# A nanobody against a YwqK family antitoxin

Target, a Stenotrophomonas YwqK family antitoxin (possibly one domain of it): MKNSSLKVVENHFPSGKLESRGTQVDGQWIGIFQRWHESGALFGESEYIDGQLNGMIREWSEDGLLLLSAAVKDGEFHGPYKSWWDSGLLKEEGTFQAGKRIGRYTWYKVDGSVWRSSDIVRD

Starting nanobody: QVQLVESGGGLVQAGGSLRLSCAASGRTFSIFAMGWFRQAPGKEREIVGAIGRISGVTYYADSVRGRVTISRDYAQNTVYLQMNSLKPEDTAVYYCAAPEEPKLKITIDPSEYDYWGQGTQVTVSS

Here is the predicted structure of the unmutated complex.
Amino acid sequence: MKNSSLKVVENHFPSGKLESRGTQVDGQWIGIFQRWHESGALFGESEYIDGQLNGMIREWSEDGLLLLSAAVKDGEFHGPYKSWWDSGLLKEEGTFQAGKRIGRYTWYKVDGSVWRSSDIVRD
Amino acid sequence: QVQLVESGGGLVQAGGSLRLSCAASGRTFSIFAMGWFRQAPGKEREIVGAIGRISGVTYYADSVRGRVTISRDYAQNTVYLQMNSLKPEDTAVYYCAAPEEPKLKITIDPSEYDYWGQGTQVTVSS
Repeated sequence: MKNSSLKVVENHFPSGKLESRGTQVDGQWIGIFQRWHESGALFGESEYIDGQLNGMIREWSEDGLLLLSAAVKDGEFHGPYKSWWDSGLLKEEGTFQAGKRIGRYTWYKVDGSVWRSSDIVRD
Repeated sequence: QVQLVESGGGLVQAGGSLRLSCAASGRTFSIFAMGWFRQAPGKEREIVGAIGRISGVTYYADSVRGRVTISRDYAQNTVYLQMNSLKPEDTAVYYCAAPEEPKLKITIDPSEYDYWGQGTQVTVSS
């Protein structure tokens, strides 16, 4: 028999438009938490397990361009990480492990050219 | 690349309230944690509180717990510090700050914050 309370939790901009929506079990986020620009376009999605970020975080511009796609585990970046300029060109790409960059990591200028590329080795 | 601008400081009587704002501009998608710090004359900069932009997790220093609230605007990279029941001891320059590196977890250590605003003065008269 299930004793947990499950509820959809929403917040709204002062305009009344939906700002965020997620599901809680006993006050803790589970599943996908969504956020919107006030225009109604999707701002972001974040995955939760037991109140902690686990899975993916994604964010979009008002025009629907993906600006961030990052893997998370236990509340930290862990796995593939990509971000983009508002133009749609890559801004950063690489990998995190336990909240820190590892391996090949590249930063790009706004024009799409490489600003820095490093092979990051942890102690 | 990231610029932080505090506003909302001023002179207030003891027992009064102020709301500070911190607006972030530039490469804001890499900022996932923000902190509020203060520095009184002759003292070291100290944490007031911090918030995770995505998680919404907050921290408050014991000296202000119960009297301050940090909140955020999800779609705009702005955080707020609501201060109530102000005391003369709260007189300080208040700074917002953010790490340069993408960090989802908050920290209270000022050395882990890379971007700092110029600060806004809060003066609480007795």

The site lay across the target's β-strands and adjoining loops. The target's Leu53, Ile57, Leu68, Phe77 and Phe96 offered a hydrophobic surface, with Arg35, Glu59, Glu76 and Arg101 supplying charges around it. All three of the nanobody's CDR loops made contact, as did its framework residue Tyr74.

The structures and binding outcomes described here were computed, not measured. Numbering runs sequentially along each chain and follows no antibody scheme. Every mutation was in the nanobody, and each variant was built on and compared with the template, the best design up to that point.

## The hydrophobic surface and its flanking charges

The first variant combined p.Arg53Lys in CDR2 with p.Glu101Asp in CDR3. Arg53 had formed a salt bridge with target Glu59 while lying near the like charge of target Arg35, and Glu101 had paired with target Arg101. Predicted affinity for the target was reduced, and no reliable pose emerged. Both mutations preserved charge, so side-chain reach or shape probably mattered at one position or both.

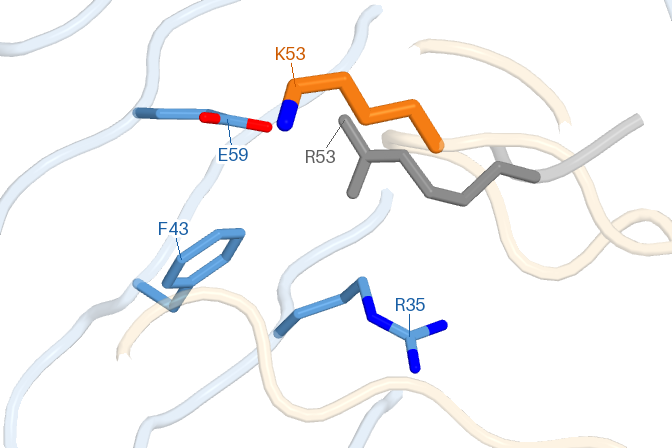
The p.Arg53Lys site with target Arg35, Phe43 and Glu59; in the close-ups, old side chains are gray, new ones orange and target residues blue. In every panel, a dashed line is a polar contact in that particular model; the discussion ignores those that don't recur across predictions.

In CDR1, p.Phe32Asp replaced a ring that had rested against target Leu68 and Phe77. The variant was predicted to associate less readily than the template and could not be placed with confidence. A carboxylate is costly to strip of water, and these nonpolar neighbours presumably offered nothing in return.

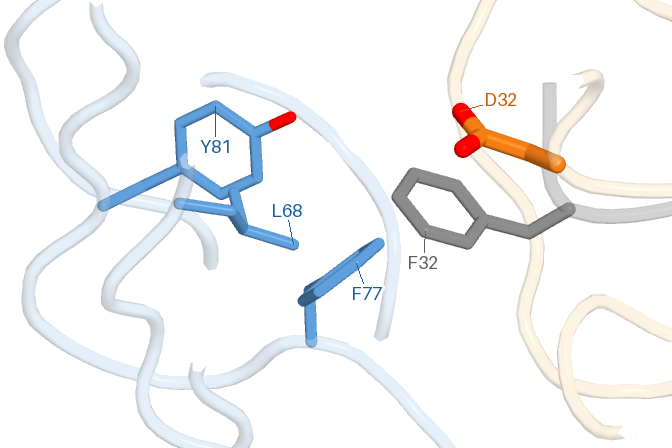
The p.Phe32Asp site with target Leu68, Phe77 and Tyr81.

Next, p.Arg53Lys was joined by p.Ile54Ser and p.Glu101Ser, altering the bridges to target Glu59 and Arg101 along with Ile54, which had touched target Leu53 and Ile57. The modelled variant bound far less favorably, with no dependable pose. The drop exceeded that of the earlier Lys53 variant, suggesting a cost from one or both serines, which supplied neither hydrophobic bulk nor charge.

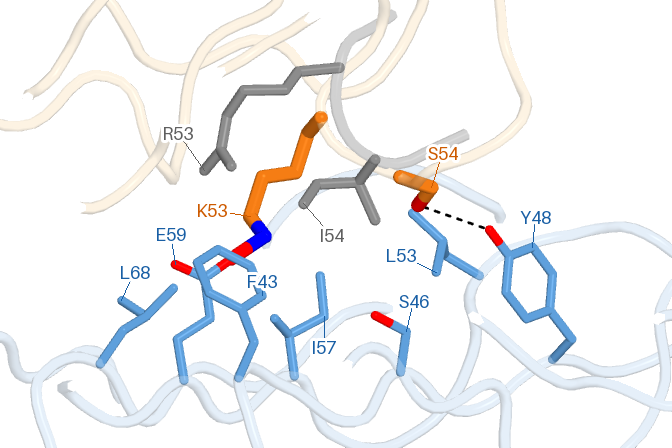
The p.Ile54Ser and p.Arg53Lys sites with target Phe43, Leu53, Ile57 and Glu59.

## CDR1 and the CDR3 contacts

The mutation p.Phe29Leu changed a CDR1 residue that had no steady contact with the target. Computed affinity roughly matched the template's, and the mutation was not kept. Leu29 only grazed target Lys91, so the exchange seemed to make little difference to the interface.

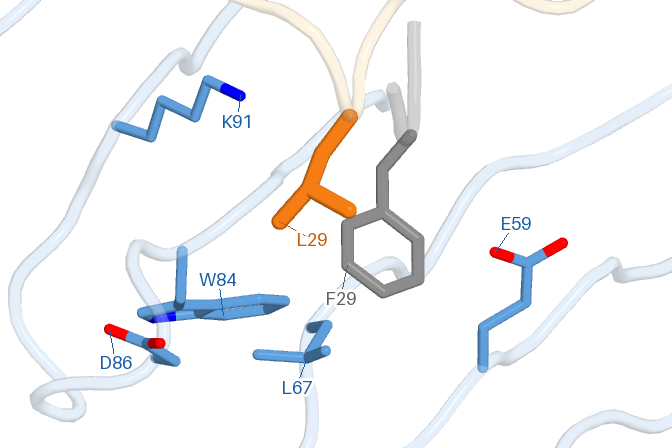
The p.Phe29Leu site with target Trp84, Asp86 and Lys91.

The same p.Phe29Leu was then paired with p.Leu104Glu. Leu104, in CDR3, had nestled among target Leu53, Ile57, Val72, Gly75, Glu76 and Phe77. Predicted affinity fell sharply, and the pose was uncertain. Since Leu29 alone had been neutral, the likely cause was Glu104, which would bring a charge into a largely nonpolar pocket beside an acidic residue.

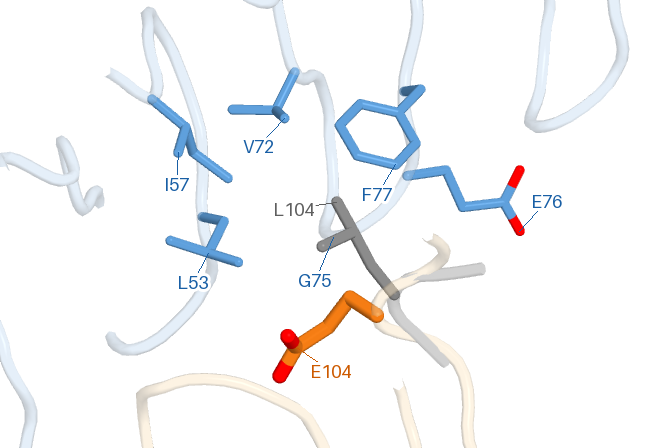
The p.Leu104Glu variant laid onto the template's pose, with target Leu53, Ile57, Val72, Glu76 and Phe77.

Another variant combined p.Phe29Leu with p.Ile54Tyr and p.Leu104Val, changing both aliphatic residues that had lain against target Leu53 and Ile57. It was expected to associate less readily than the template, and its placement was unresolved. Tyrosine may have been too bulky or valine too short, but their effects could not be separated.

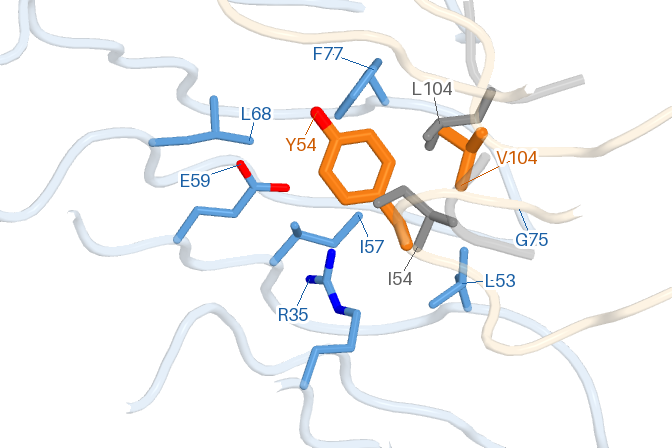
The p.Ile54Tyr and p.Leu104Val sites with target Leu53, Ile57, Glu59 and Phe77.

The pair p.Arg27Tyr and p.Lys105Asn replaced a CDR1 arginine lying against target Trp85 and a CDR3 lysine that touched target Gly75 and formed a salt bridge with Glu76. In the model this variant bound less favorably, without a trustworthy pose. Asparagine could not reproduce the ion pair, though losing the arginine beside the tryptophan ring may also have mattered.

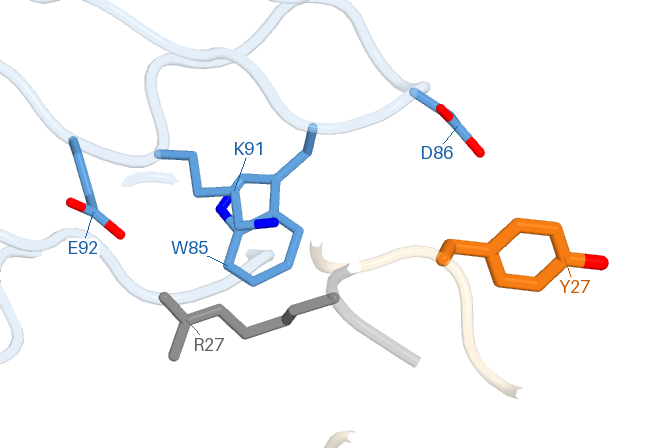
The p.Arg27Tyr variant laid onto the template's pose, with target Trp85, Asp86, Lys91 and Glu92.

## The CDR2 tip and the pocket around position 104

In CDR2, p.Ser55Thr and p.Gly56Pro were introduced together. Ser55 had only brushed target Tyr48, and Gly56 had made no lasting contact. Predicted affinity increased, and this variant became the template.

The nanobody shifted on the target. Thr55 made a backbone hydrogen bond to target Arg35 and touched target Leu53, while Pro56 settled against target Trp29, Phe33 and Tyr48. Ile54 exchanged target Leu53 for Gly44 and Glu59, and Leu104 lost contact with target Glu76. Proline packs well on aromatic rings and stiffens a loop, which could explain the gain, although threonine may have shared in it.

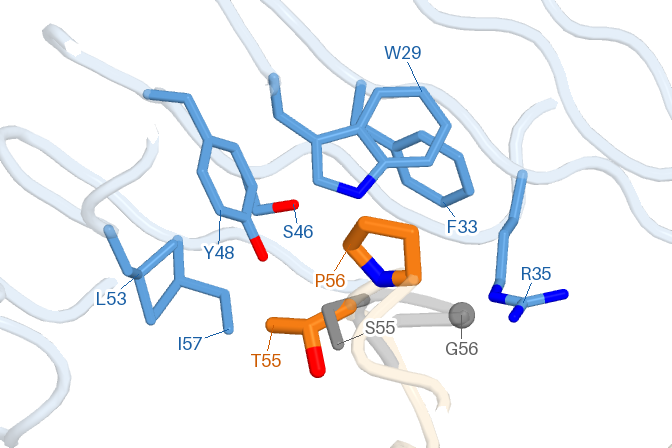
The p.Ser55Thr and p.Gly56Pro sites with target Trp29, Phe33, Arg35 and Tyr48, the old nanobody laid onto the new pose.

On this template, p.Leu104Phe enlarged a side chain that now touched target Leu53, Ile57 and Phe77. Computed affinity for the target was reduced. Phe104 kept those neighbours and reached target Val72 and Glu76, but the nanobody's Pro102 lost contact with target Arg101. The larger ring may have been accommodated at the expense of the rest of CDR3.

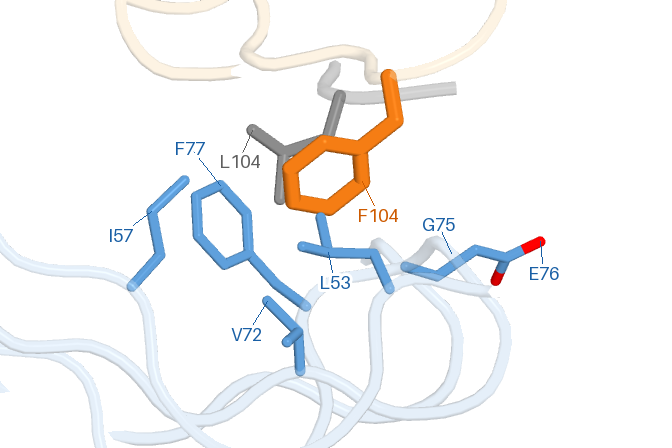
The p.Leu104Phe site with target Leu53, Ile57, Val72, Glu76 and Phe77.

The mutations p.Phe32Tyr and p.Leu104Ile altered Phe32, against target Leu68 and Phe77, and Leu104, against target Leu53, Ile57 and Phe77. The variant was predicted to associate less readily. Tyr32 retained only target Leu68, Ile104 traded target Ile57 for Val72 and Glu76, and Pro102 gained target Tyr81. Either the added hydroxyl or the different branching could have spoiled a close fit.

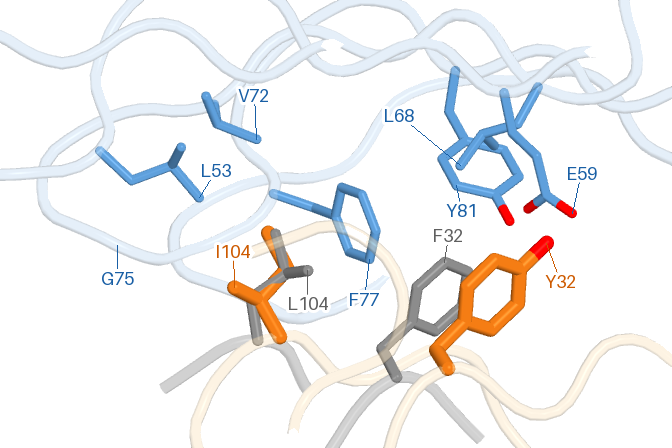
The p.Leu104Ile and p.Phe32Tyr sites with target Leu53, Leu68, Val72 and Phe77.

With p.Pro56Met, a flexible chain replaced the ring that had sat against target Trp29, Phe33 and Tyr48. The modelled variant bound less favorably than the template. The pose moved, Met56 touched only target Phe33, and Ile54 left target Gly44 and Glu59, although Leu104 regained target Glu76. Because Thr55 was still present, this suggested that proline's shape or rigidity mattered in its own right.

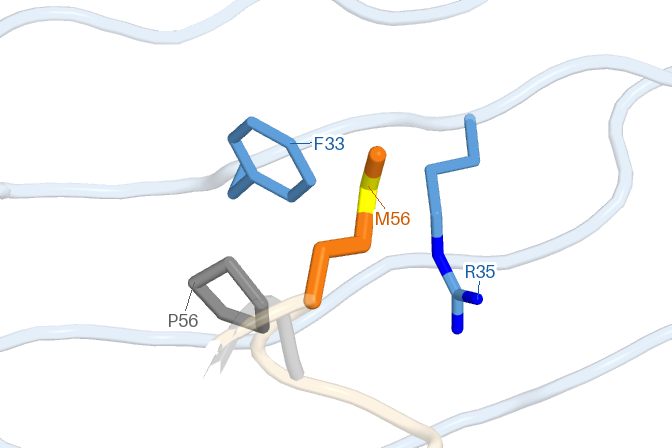
The p.Pro56Met site with target Phe33 and Arg35, the old nanobody laid onto the new pose.

## The CDR1 rim and the CDR3 loop

The mutation p.Phe29Ser removed a ring that, in the current pose, lay against target Lys91. Predicted affinity increased, and the variant became the new template. Ser29 formed a hydrogen bond with that lysine, and Leu104 picked up target Glu76. A polar partner seemed to suit the lysine better than a hydrophobic one, consistent with leucine's earlier lack of effect.

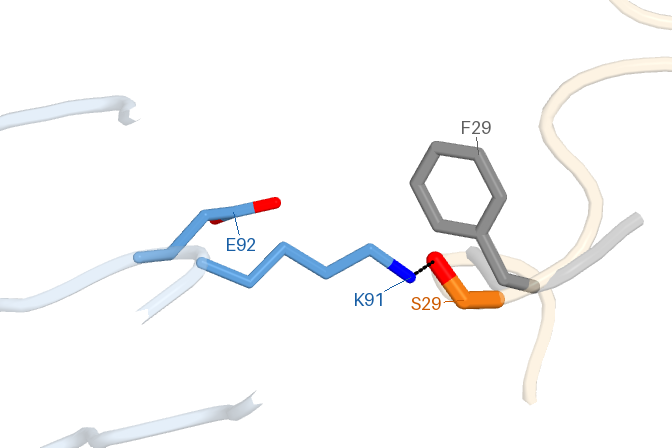
The p.Phe29Ser site with target Lys91 and Glu92.

Then came p.Ser29Asn with p.Lys105Arg. Ser29 had bonded to target Lys91, while Lys105 had touched target Gly75, bridged to Glu76 and hydrogen-bonded to the target's backbone at Asp74. Predicted affinity was essentially unchanged, so the template stayed. Both replacements preserved these interactions, though Arg27 came near the like charge of target Lys91. These positions apparently tolerated substitutes of similar chemistry.

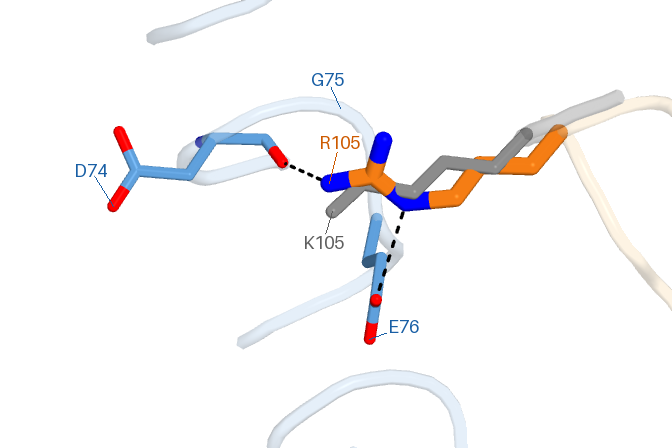
The p.Lys105Arg site with target Asp74, Gly75 and Glu76.

A triple variant carried p.Pro56Gly, p.Pro102Val and p.Lys105Gly. Pro56 had occupied the target's aromatic cluster, Pro102 had lain against target Phe77, Phe96 and Arg101, and Lys105 had engaged target Asp74 through Glu76. The variant was predicted to associate far less readily.

Neither glycine held a contact, and Val102 exchanged target Arg101 for Tyr81. In a shifted pose, Thr55 moved onto target Trp29, Phe33 and Tyr48 but lost its bond to Arg35, while Ile54 left target Gly44 and Glu59. Lost contacts and looser loops probably both contributed.

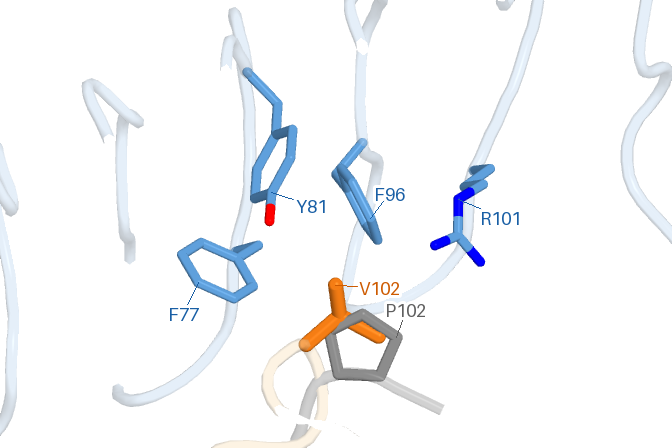
The p.Pro102Val site with target Phe77, Tyr81, Phe96 and Arg101.

On its own, p.Pro102Ser changed the same proline beside target Phe77, Phe96 and Arg101. In the modelled complex the variant bound less favorably. Ser102 still touched both phenylalanines but no longer the arginine, and the salt bridge from nanobody Glu101 to target Arg101 disappeared. The proline may have held the loop in position for that bridge.

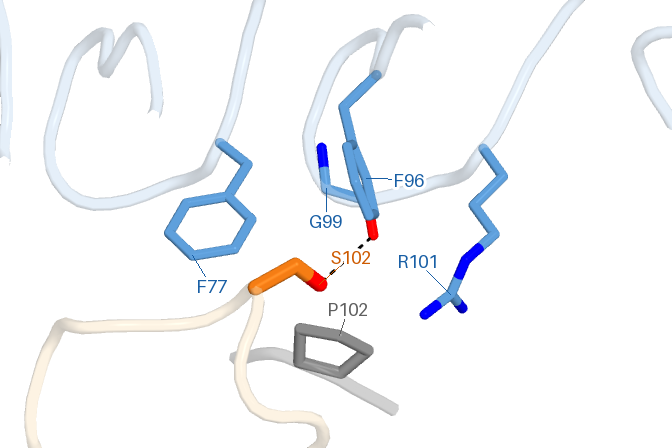
The p.Pro102Ser site with target Phe77, Phe96, Gly99 and Arg101.

The mutations p.Ser30Asp and p.Ala33Ile in CDR1, with p.Lys103Arg in CDR3, changed residues that had no persistent target contact. Computed affinity increased, and all three passed into the template. Asp30 formed a salt bridge with target Lys91, despite lying near target Glu92. Ile33 remained out of contact, and Arg103 just brushed target Phe77. The bridge was the most visible explanation, but no variant isolated it, and the other mutations could have acted through loop shape.

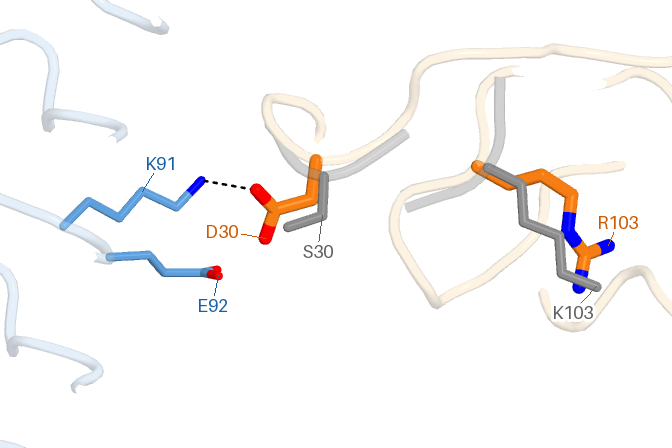
The p.Ser30Asp and p.Lys103Arg sites, with target Lys91 and Glu92.

## The aromatic contacts and the CDR2 backbone

Another combination comprised p.Phe32Glu, p.Pro56Gly and p.Pro102Arg. These replaced rings that had rested, respectively, on target Leu68 and Phe77, on target Trp29, Phe33 and Tyr48, and on target Phe77, Phe96 and Arg101. Predicted affinity was greatly reduced.

Glu32 and Gly56 made no stable contacts, and Arg102 paired with target Glu59. Leu104 gained target Ile57, but Arg53 lost target Phe43, Ile54 lost target Gly44, and Thr55 lost its bond to target Arg35. The new salt bridge apparently could not compensate for so much lost packing.

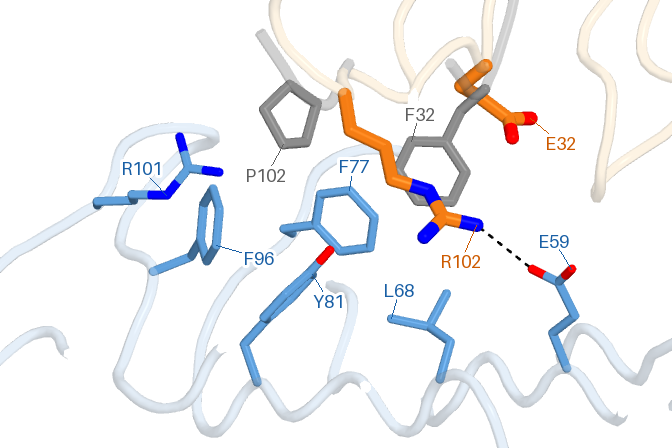
The p.Pro102Arg and p.Phe32Glu sites with target Glu59, Leu68, Phe77 and Phe96.

The pair p.Ile54Ala and p.Thr55Ala trimmed CDR2. Both original residues had made backbone hydrogen bonds to target Arg35, with Ile54 touching target Gly44, Ile57 and Glu59, and Thr55 touching target Leu53. The variant was expected to associate less readily than the template.

Ala54 kept target Ile57 but bonded to Ser46 instead of Arg35, and Ala55 moved against target Phe33 and Tyr48. Pro56 lost target Tyr48 and Arg53 lost target Phe43, while Leu104 gained target Ile57. The branched side chains had probably helped seat the loop's backbone against the target's strands.

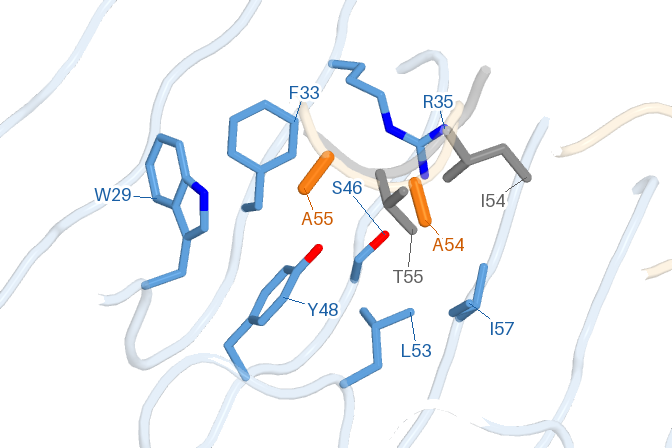
The p.Ile54Ala and p.Thr55Ala sites with target Phe33, Arg35, Ser46, Tyr48 and Ile57.

## The whole interface

The best design carried p.Phe29Ser, p.Ser30Asp, p.Ala33Ile, p.Ser55Thr, p.Gly56Pro and p.Lys103Arg. It was predicted to bind far better than the starting nanobody, with a confidently modelled interface.

Final nanobody: QVQLVESGGGLVQAGGSLRLSCAASGRTSDIFIMGWFRQAPGKEREIVGAIGRITPVTYYADSVRGRVTISRDYAQNTVYLQMNSLKPEDTAVYYCAAPEEPRLKITIDPSEYDYWGQGTQVTVSS

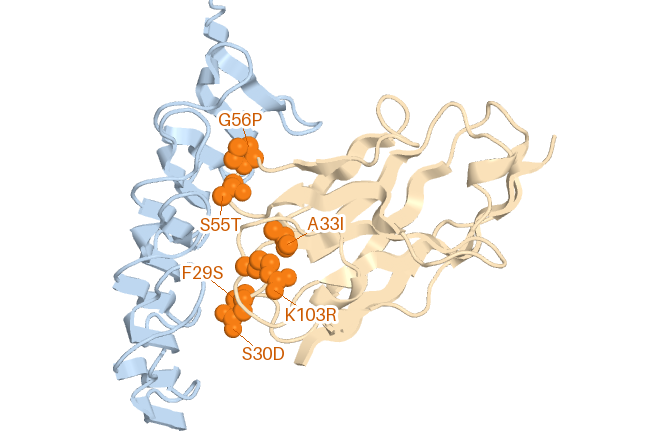
The final complex, with the target pale blue, the nanobody pale orange and the side chains that differ from the start shown as orange spheres.

The predictions favored closely fitted nonpolar side chains on the target's hydrophobic surface: Phe32 on target Leu68 and Phe77, Leu104 on target Leu53 and Phe77, Pro102 on target Phe77 and Phe96, and Pro56 on target Trp29, Phe33 and Tyr48. Branched Ile54 and Thr55 were preferred as a pair, with backbone bonds to target Arg35. Framework Tyr74 also bonded to that arginine but was never varied.

Around this core, they favored complementary polar groups: serine or probably asparagine at 29 and an acid at 30 for target Lys91, Arg53 for target Glu59, Glu101 for target Arg101, and lysine or probably arginine at 105 for target Glu76. Several of these preferences rested only on combined mutations. The predictions argued against acids at 32 or 104, replacing either proline, and reshaping Leu104, even where the substitute touched more of the target.